Fitting a nanobody to a helix of thioredoxin

A helix that displays greasy and charged side chains side by side poses an awkward problem: a binder has to cover the hydrocarbon without stranding the neighbouring charges away from water. The target here, thioredoxin, offers such a surface, and the binder is a nanobody of 123 residues.

Target sequence: MVTLYTTPTCGTCKVAERRLDDAGIDFEKVDLTLNPVILEEIRERLGVAPGQKLQLPILGFEGELHTIVALRDIIRTAVG

Starting nanobody: QVQLQESGGGLVQAGGSLRLSCTTSGFTFSTSVASWFRQAPGEEREFVGAITSSGSATDYADSVKGRFTISRDNAKNTFYLQMNSLKTEDTAVYYCAAADLKTSPRGAEYKYWGQGTQVTVSS

In silico complex, binder last:
Amino acid sequence: MVTLYTTPTCGTCKVAERRLDDAGIDFEKVDLTLNPVILEEIRERLGVAPGQKLQLPILGFEGELHTIVALRDIIRTAVG
Amino acid sequence: QVQLQESGGGLVQAGGSLRLSCTTSGFTFSTSVASWFRQAPGEEREFVGAITSSGSATDYADSVKGRFTISRDNAKNTFYLQMNSLKTEDTAVYYCAAADLKTSPRGAEYKYWGQGTQVTVSS
Repeated sequence: MVTLYTTPTCGTCKVAERRLDDAGIDFEKVDLTLNPVILEEIRERLGVAPGQKLQLPILGFEGELHTIVALRDIIRTAVG
Repeated sequence: QVQLQESGGGLVQAGGSLRLSCTTSGFTFSTSVASWFRQAPGEEREFVGAITSSGSATDYADSVKGRFTISRDNAKNTFYLQMNSLKTEDTAVYYCAAADLKTSPRGAEYKYWGQGTQVTVSS
């Protein structure tokens, strides 16, 4: 199961959604604008300093949080 | 074997204060986001407020902002809801909830829930 942490205005998030869909991978999407405490929790777990931008999307996979850099590897693992 | 147990509910007059506690066991509370919800008879369960795992940030429903405060004590696996300036419309069953981002299919949804404690505010 993949979780995609997004915002409505995030273009790279849309690309990630499409790639997951194209690979046939089930995922759930979390809108961080509607979940401010979850946003802050993610920032803390990833060590994002106050004032620094959180680069989206964030992916939850196999109990860990990942940046977009891991998308290809996550797809490869999830497809088998 | 996960447990969340609310306590501290009861009958209180409008304008009064009440403090709810939620004691947790069976999971790693110190890395969980924690939240309070409430449900009045015939209504949907509604969000009251949430707090990060470290206690660094909180969020509240507009209807309780300024009157209610969430805090946590990770050493005791417990979090709290301080309710001040209570109104009759605060009458509800209050539920505590927690989520572990690493294990949640949605990450933001609360996986673990308590059984609820009744709060009744009389005029």

On the target helix, P36, V37 and I38 form a hydrophobic patch, followed by the acidic E40, E41 and E44 and the basic R45. Every structure and every verdict on binding below is computed, and none is measured. Each design is made from the baseline, the best design so far, and its edits are kept only if it ranks higher.

We begin with V33I/A57Y. In CDR1, V33 rests on target V37, I38 and E41, while A57 in CDR2 touches target E40. Here the pair raises predicted binding and becomes the baseline. I33 keeps the same partners and Y57 spreads across target P36, V37 and E40, although binder L101 loses target I38. Better cover of the hydrophobic patch is a plausible reason, but the two edits cannot be told apart.

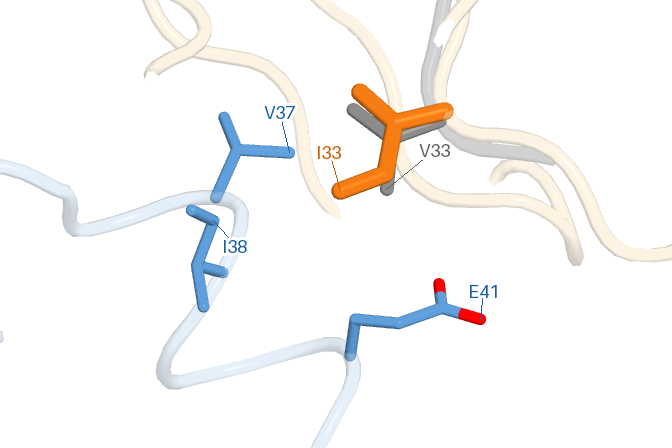
V33I beside target V37, I38 and E41, with the old side chain gray, the new one orange and target residues blue. Each close-up shows one of several predicted models, with close polar atoms joined by dashes; the text follows the consensus of the predictions, so the two can differ.

S53H replaces a CDR2 serine that hydrogen-bonds to target E41 through both backbone and side chain. For this variant, we'd expect weaker binding than the baseline's. Histidine keeps those bonds and also presses against target E41 and E44, so the trouble may be bulk in a closely fitted spot.

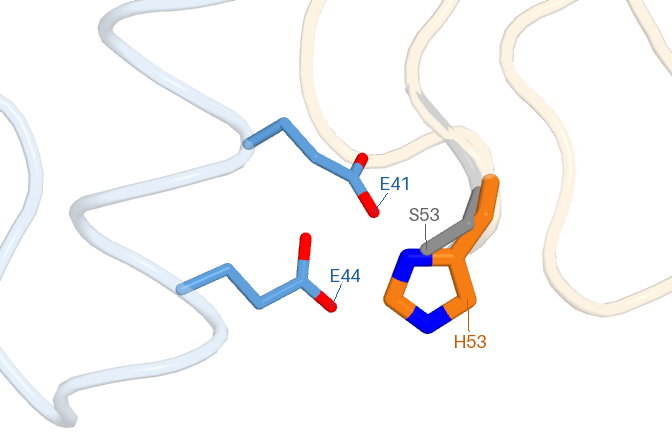
S53H with target E41 and E44.

D59K/L101H changes a CDR2 aspartate lying against target P36 and a CDR3 leucine that now contacts target Y5, E41 and R45. Under these edits, the modelled affinity moves downward. K59 still meets P36, but H101 only grazes target G63. Lost leucine packing is a likely cause, though the charge reversal could contribute.

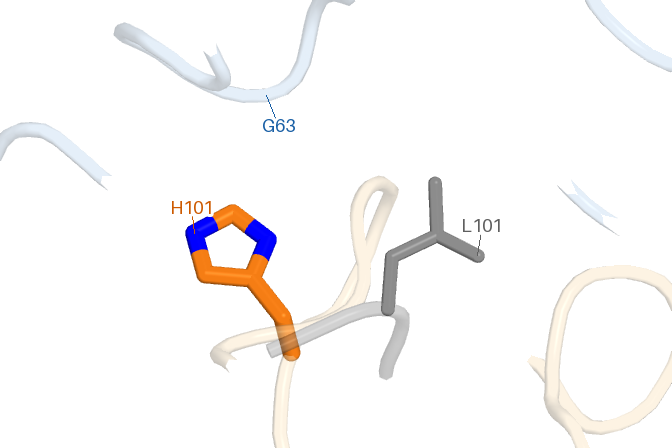
L101H near target G63, with the old binder laid onto the new pose.

L101K alters only that leucine, the one against target Y5, E41 and R45. Following this edit, predicted binding is reduced. The lysine finds no stable partner, and the backbone of binder T31 loses its hydrogen bond to target R45. A positive side chain probably settles poorly beside that arginine, where a neutral leucine can lie along the hydrocarbon stem.

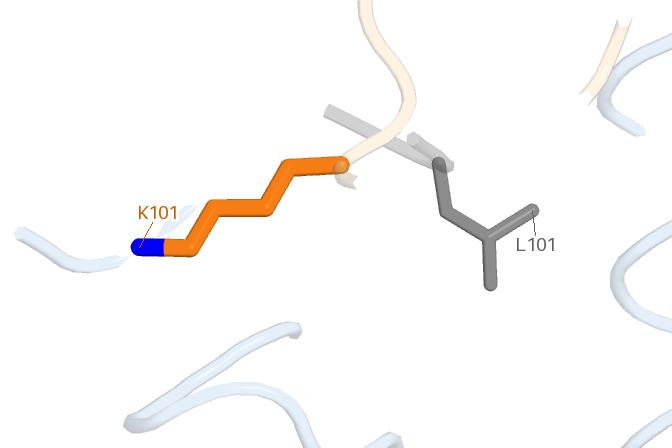
L101K, with the old binder laid onto the new pose and no target residue close enough to draw.

D59M swaps the aspartate on target P36 for a flexible, nonpolar side chain. Placed in the baseline, it leaves computed binding about where it was. Methionine reaches target V37 as well as P36, but the extra contact brings no clear benefit, and D59 stays.

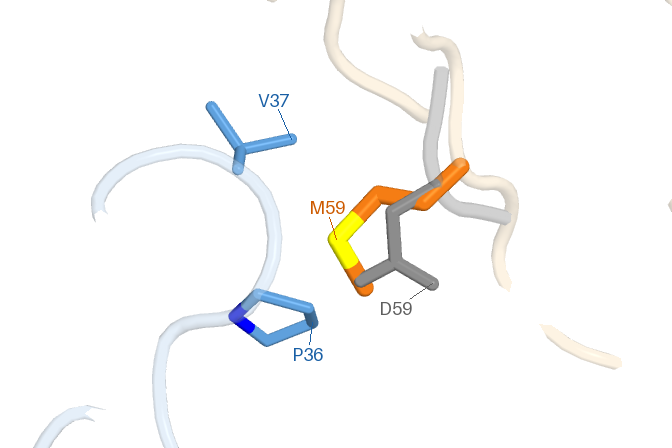
D59M with target P36 and V37.

P105A replaces a CDR3 proline that has no lasting contact with the target. Here the edit keeps predicted binding roughly steady. A105 meets target V37 and I38, and binder T103 gains target E28 and V30, while binder I33 lets go of I38. The gains and the loss may cancel, and the proline is retained.

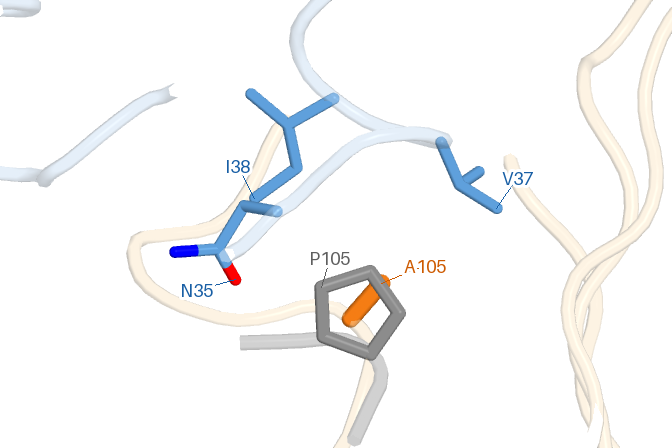
P105A with target N35, V37 and I38.

S53H/L101E changes both the serine bonded to target E41 and the leucine on target Y5, E41 and R45. We'd expect this variant to bind more weakly than the baseline. H53 again keeps its hydrogen bonds and leans on target E41 and E44, while E101 trades the leucine's packing for a salt bridge to R45. That bridge does not rescue the design, but since S53H is unfavorable alone, the glutamate's own effect is unclear.

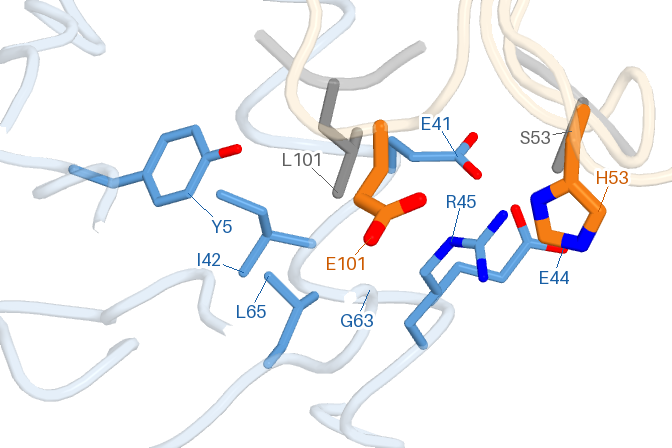
S53H/L101E among target residues including Y5, E41, E44 and R45.

S54R takes out a CDR2 serine that hydrogen-bonds to target E44. Under this edit, the modelled affinity hardly moves. R54 lies against E44 and makes backbone-mediated hydrogen bonds with it, and binder T52 and S53 also gain bonds to that glutamate. The cost of ordering and desolvating an arginine may offset the richer network, and the edit is dropped.

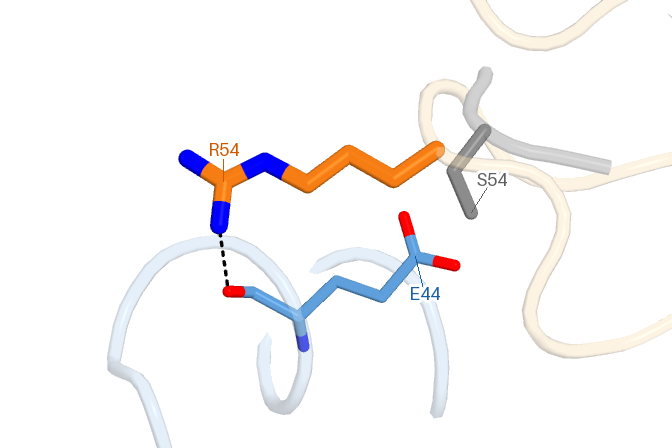
S54R with target E44.

D59T puts a short, branched side chain in place of the aspartate on target P36. Following this edit, predicted binding is enhanced, and T59 joins the baseline. The threonine only brushes target P36 and V37, so the contacts do not explain the gain. Nor does removing the charge suffice, since methionine does that too.

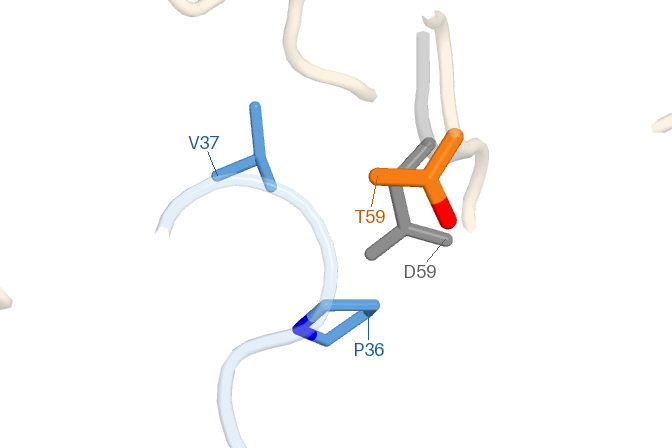
D59T with target P36 and V37.

S53M exchanges the serine bonded to target E41 for a longer, nonpolar residue. In the baseline, it shifts computed binding sharply for the worse. The complex cannot be placed with confidence, so there are no new contacts to read. Together with the histidine result, this suggests that the position needs both small size and a hydrogen-bonding group.

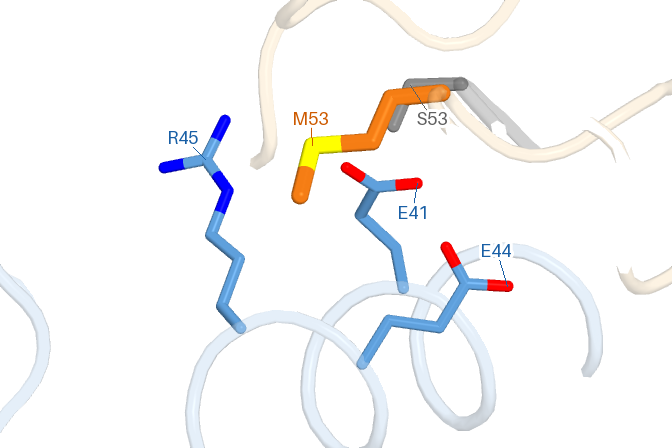
S53M with target E41, E44 and R45.

D100E/G107L acts on CDR3, where D100 now forms a salt bridge with target R45 and G107 just reaches target I38. Here the pair lowers predicted binding. Neither new residue holds on to the target, and binder R106 loses target E28. The longer acid may misplace its charge, or leucine may distort a loop that relies on glycine's flexibility.

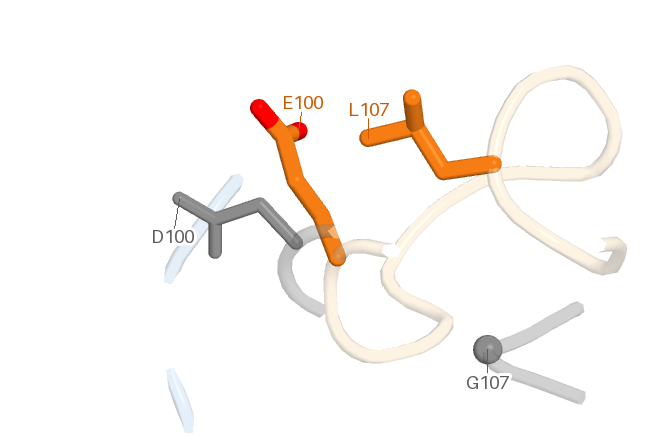
D100E/G107L, with the old binder laid onto the new pose and no target residue near enough to show.

I33T/L101R replaces the isoleucine on target V37, I38 and E41 and the leucine that in this baseline sits on I38 and E41. For this variant, we'd expect far weaker binding than the baseline's. No reliable binding geometry emerges. Both edits put polar groups where hydrocarbon covered target I38, which could explain the drop, though their shares are unknown.

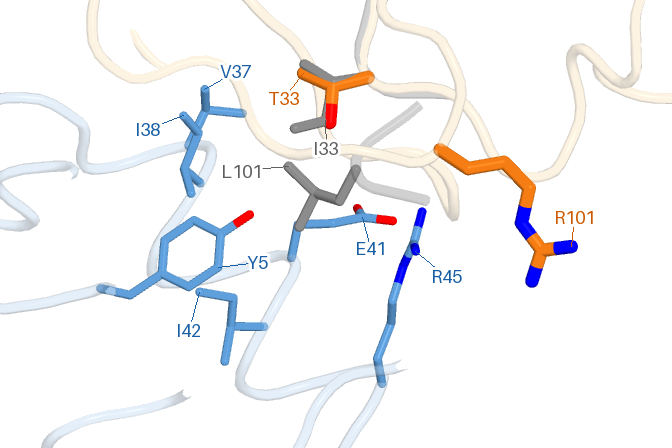
I33T/L101R laid onto the earlier design's pose, with target residues including V37, I38, E41 and R45.

T52R changes a CDR2 threonine tucked against target E40 and E41. Under this edit, the modelled affinity falls steeply. The binder's placement becomes uncertain, so I can only infer that arginine is too long for the space, however well its charge suits the glutamates.

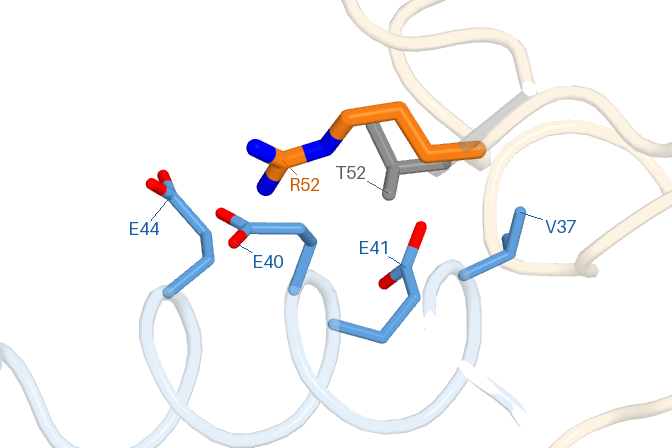
T52R with target V37, E40, E41 and E44.

I51Y/Y110R alters a CDR2 and a CDR3 residue, each in glancing contact with target V37. Following these edits, predicted binding is greatly reduced. There is no trustworthy model of the complex, and such light contacts do not account for the loss. Either original residue may help support the nanobody's own loops.

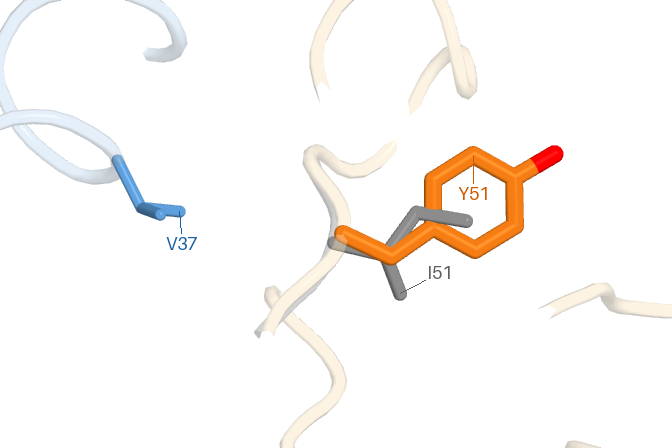
I51Y with target V37.

Y57N/L101W shrinks the tyrosine covering target P36, V37 and E40 and enlarges the leucine on target I38 and E41. Placed in the baseline, the pair shifts computed binding very unfavorably. N57 keeps E40 and hydrogen-bonds to target E44, which gains contact with binder T52 but loses its bond to binder S56. W101 lies on target E41, R45 and L65. Both positions have thus left the hydrophobic patch, which probably outweighs the new contacts.

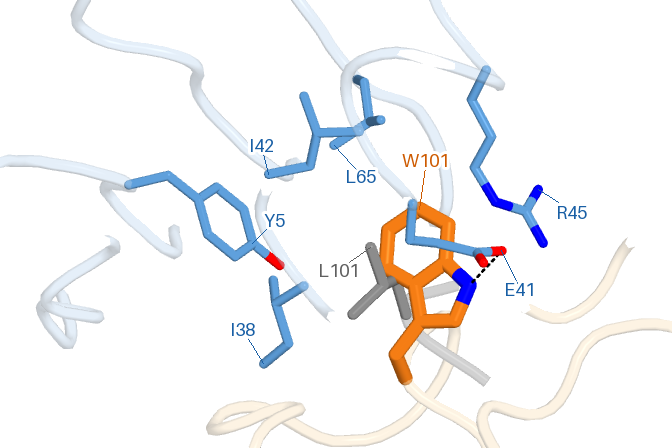
L101W among target residues including I38, E41, R45 and L65.

I33P/R106H replaces the isoleucine on target V37, I38 and E41 and a CDR3 arginine salt-bridged to target E28. Here the edits lower predicted binding. P33 keeps I38 and E41 but loses V37, H106 has no steady partner, and binder T52 slips off E41. Either the thinner packing or the missing charge pair could be responsible.

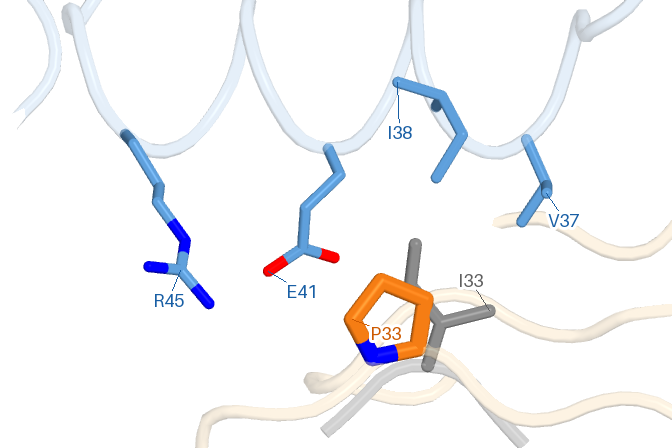
I33P with target V37, I38, E41 and R45.

A99L enlarges a CDR3 alanine that makes no consistent contact with the target. For this variant, we'd expect stronger binding than the baseline's, and it is carried forward. L99 reaches target I38, probably burying more of that side chain alongside binder I33 and L101.

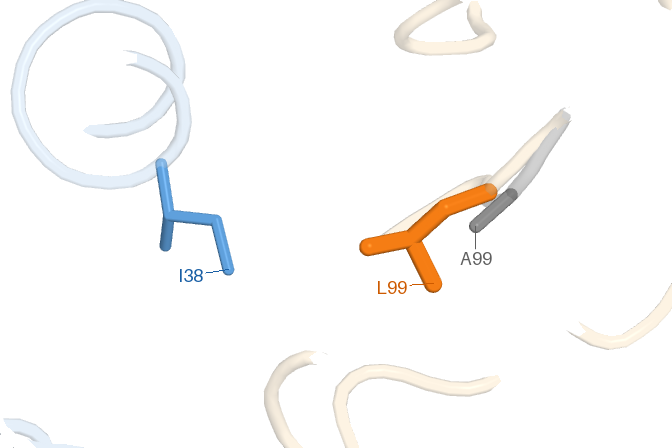
A99L with target I38.

S53R/R106Y changes the serine bonded to target E41 and an arginine that now only skims target M1, T3 and E28. Under these edits, the modelled affinity moves downward. R53 forms a salt bridge with E41, but it and binder K102 both sit close to the like charge of target R45. Y106 finds no stable contact, and binder S56 loses its bond to target E44. Crowding and repulsion around position 53 would fit the earlier results, although R106Y may share the blame.

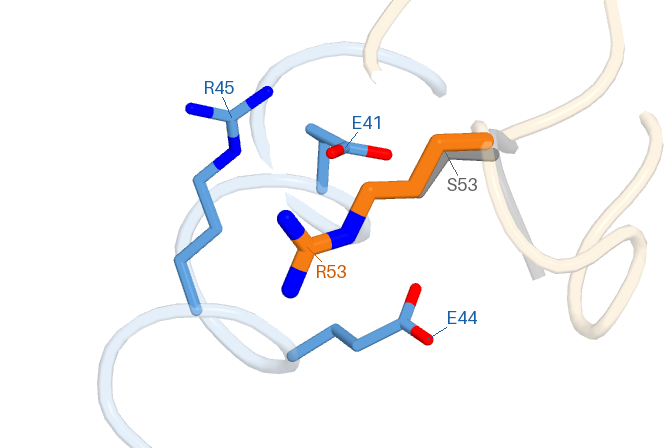
S53R with target E41, E44 and R45.

The best design overall is V33I/A57Y/D59T/A99L. It is predicted to bind far better than the start, with an interface modelled at moderate confidence.

Final nanobody: QVQLQESGGGLVQAGGSLRLSCTTSGFTFSTSIASWFRQAPGEEREFVGAITSSGSYTTYADSVKGRFTISRDNAKNTFYLQMNSLKTEDTAVYYCAALDLKTSPRGAEYKYWGQGTQVTVSS

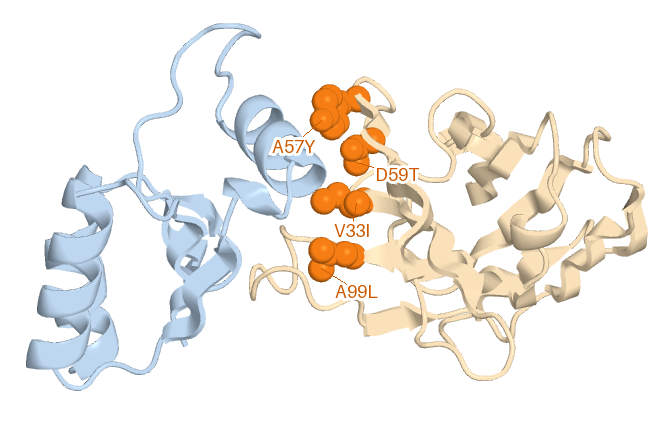
The whole final complex, with the target pale blue, the binder pale orange and the side chains that differ from the start as orange spheres.

For this target, the predictions favor covering the helix's P36, V37 and I38 with nonpolar surface: aliphatic side chains at binder positions 33, 99 and 101, and tyrosine at 57. At the edge of that patch, binder position 59 does best with threonine among the residues tried. Opposite the glutamates, they favor small hydroxyl residues, with binder T52 against target E40 and E41, binder S53 bonded to E41, and binder S54 and S56 bonded to target E44, although position 54 tolerates arginine. The best design also pairs binder D100 with target R45. The predictions argue against bulk at binder positions 52 and 53, a positive charge at 101, and giving up hydrophobic packing for an extra hydrogen bond or salt bridge.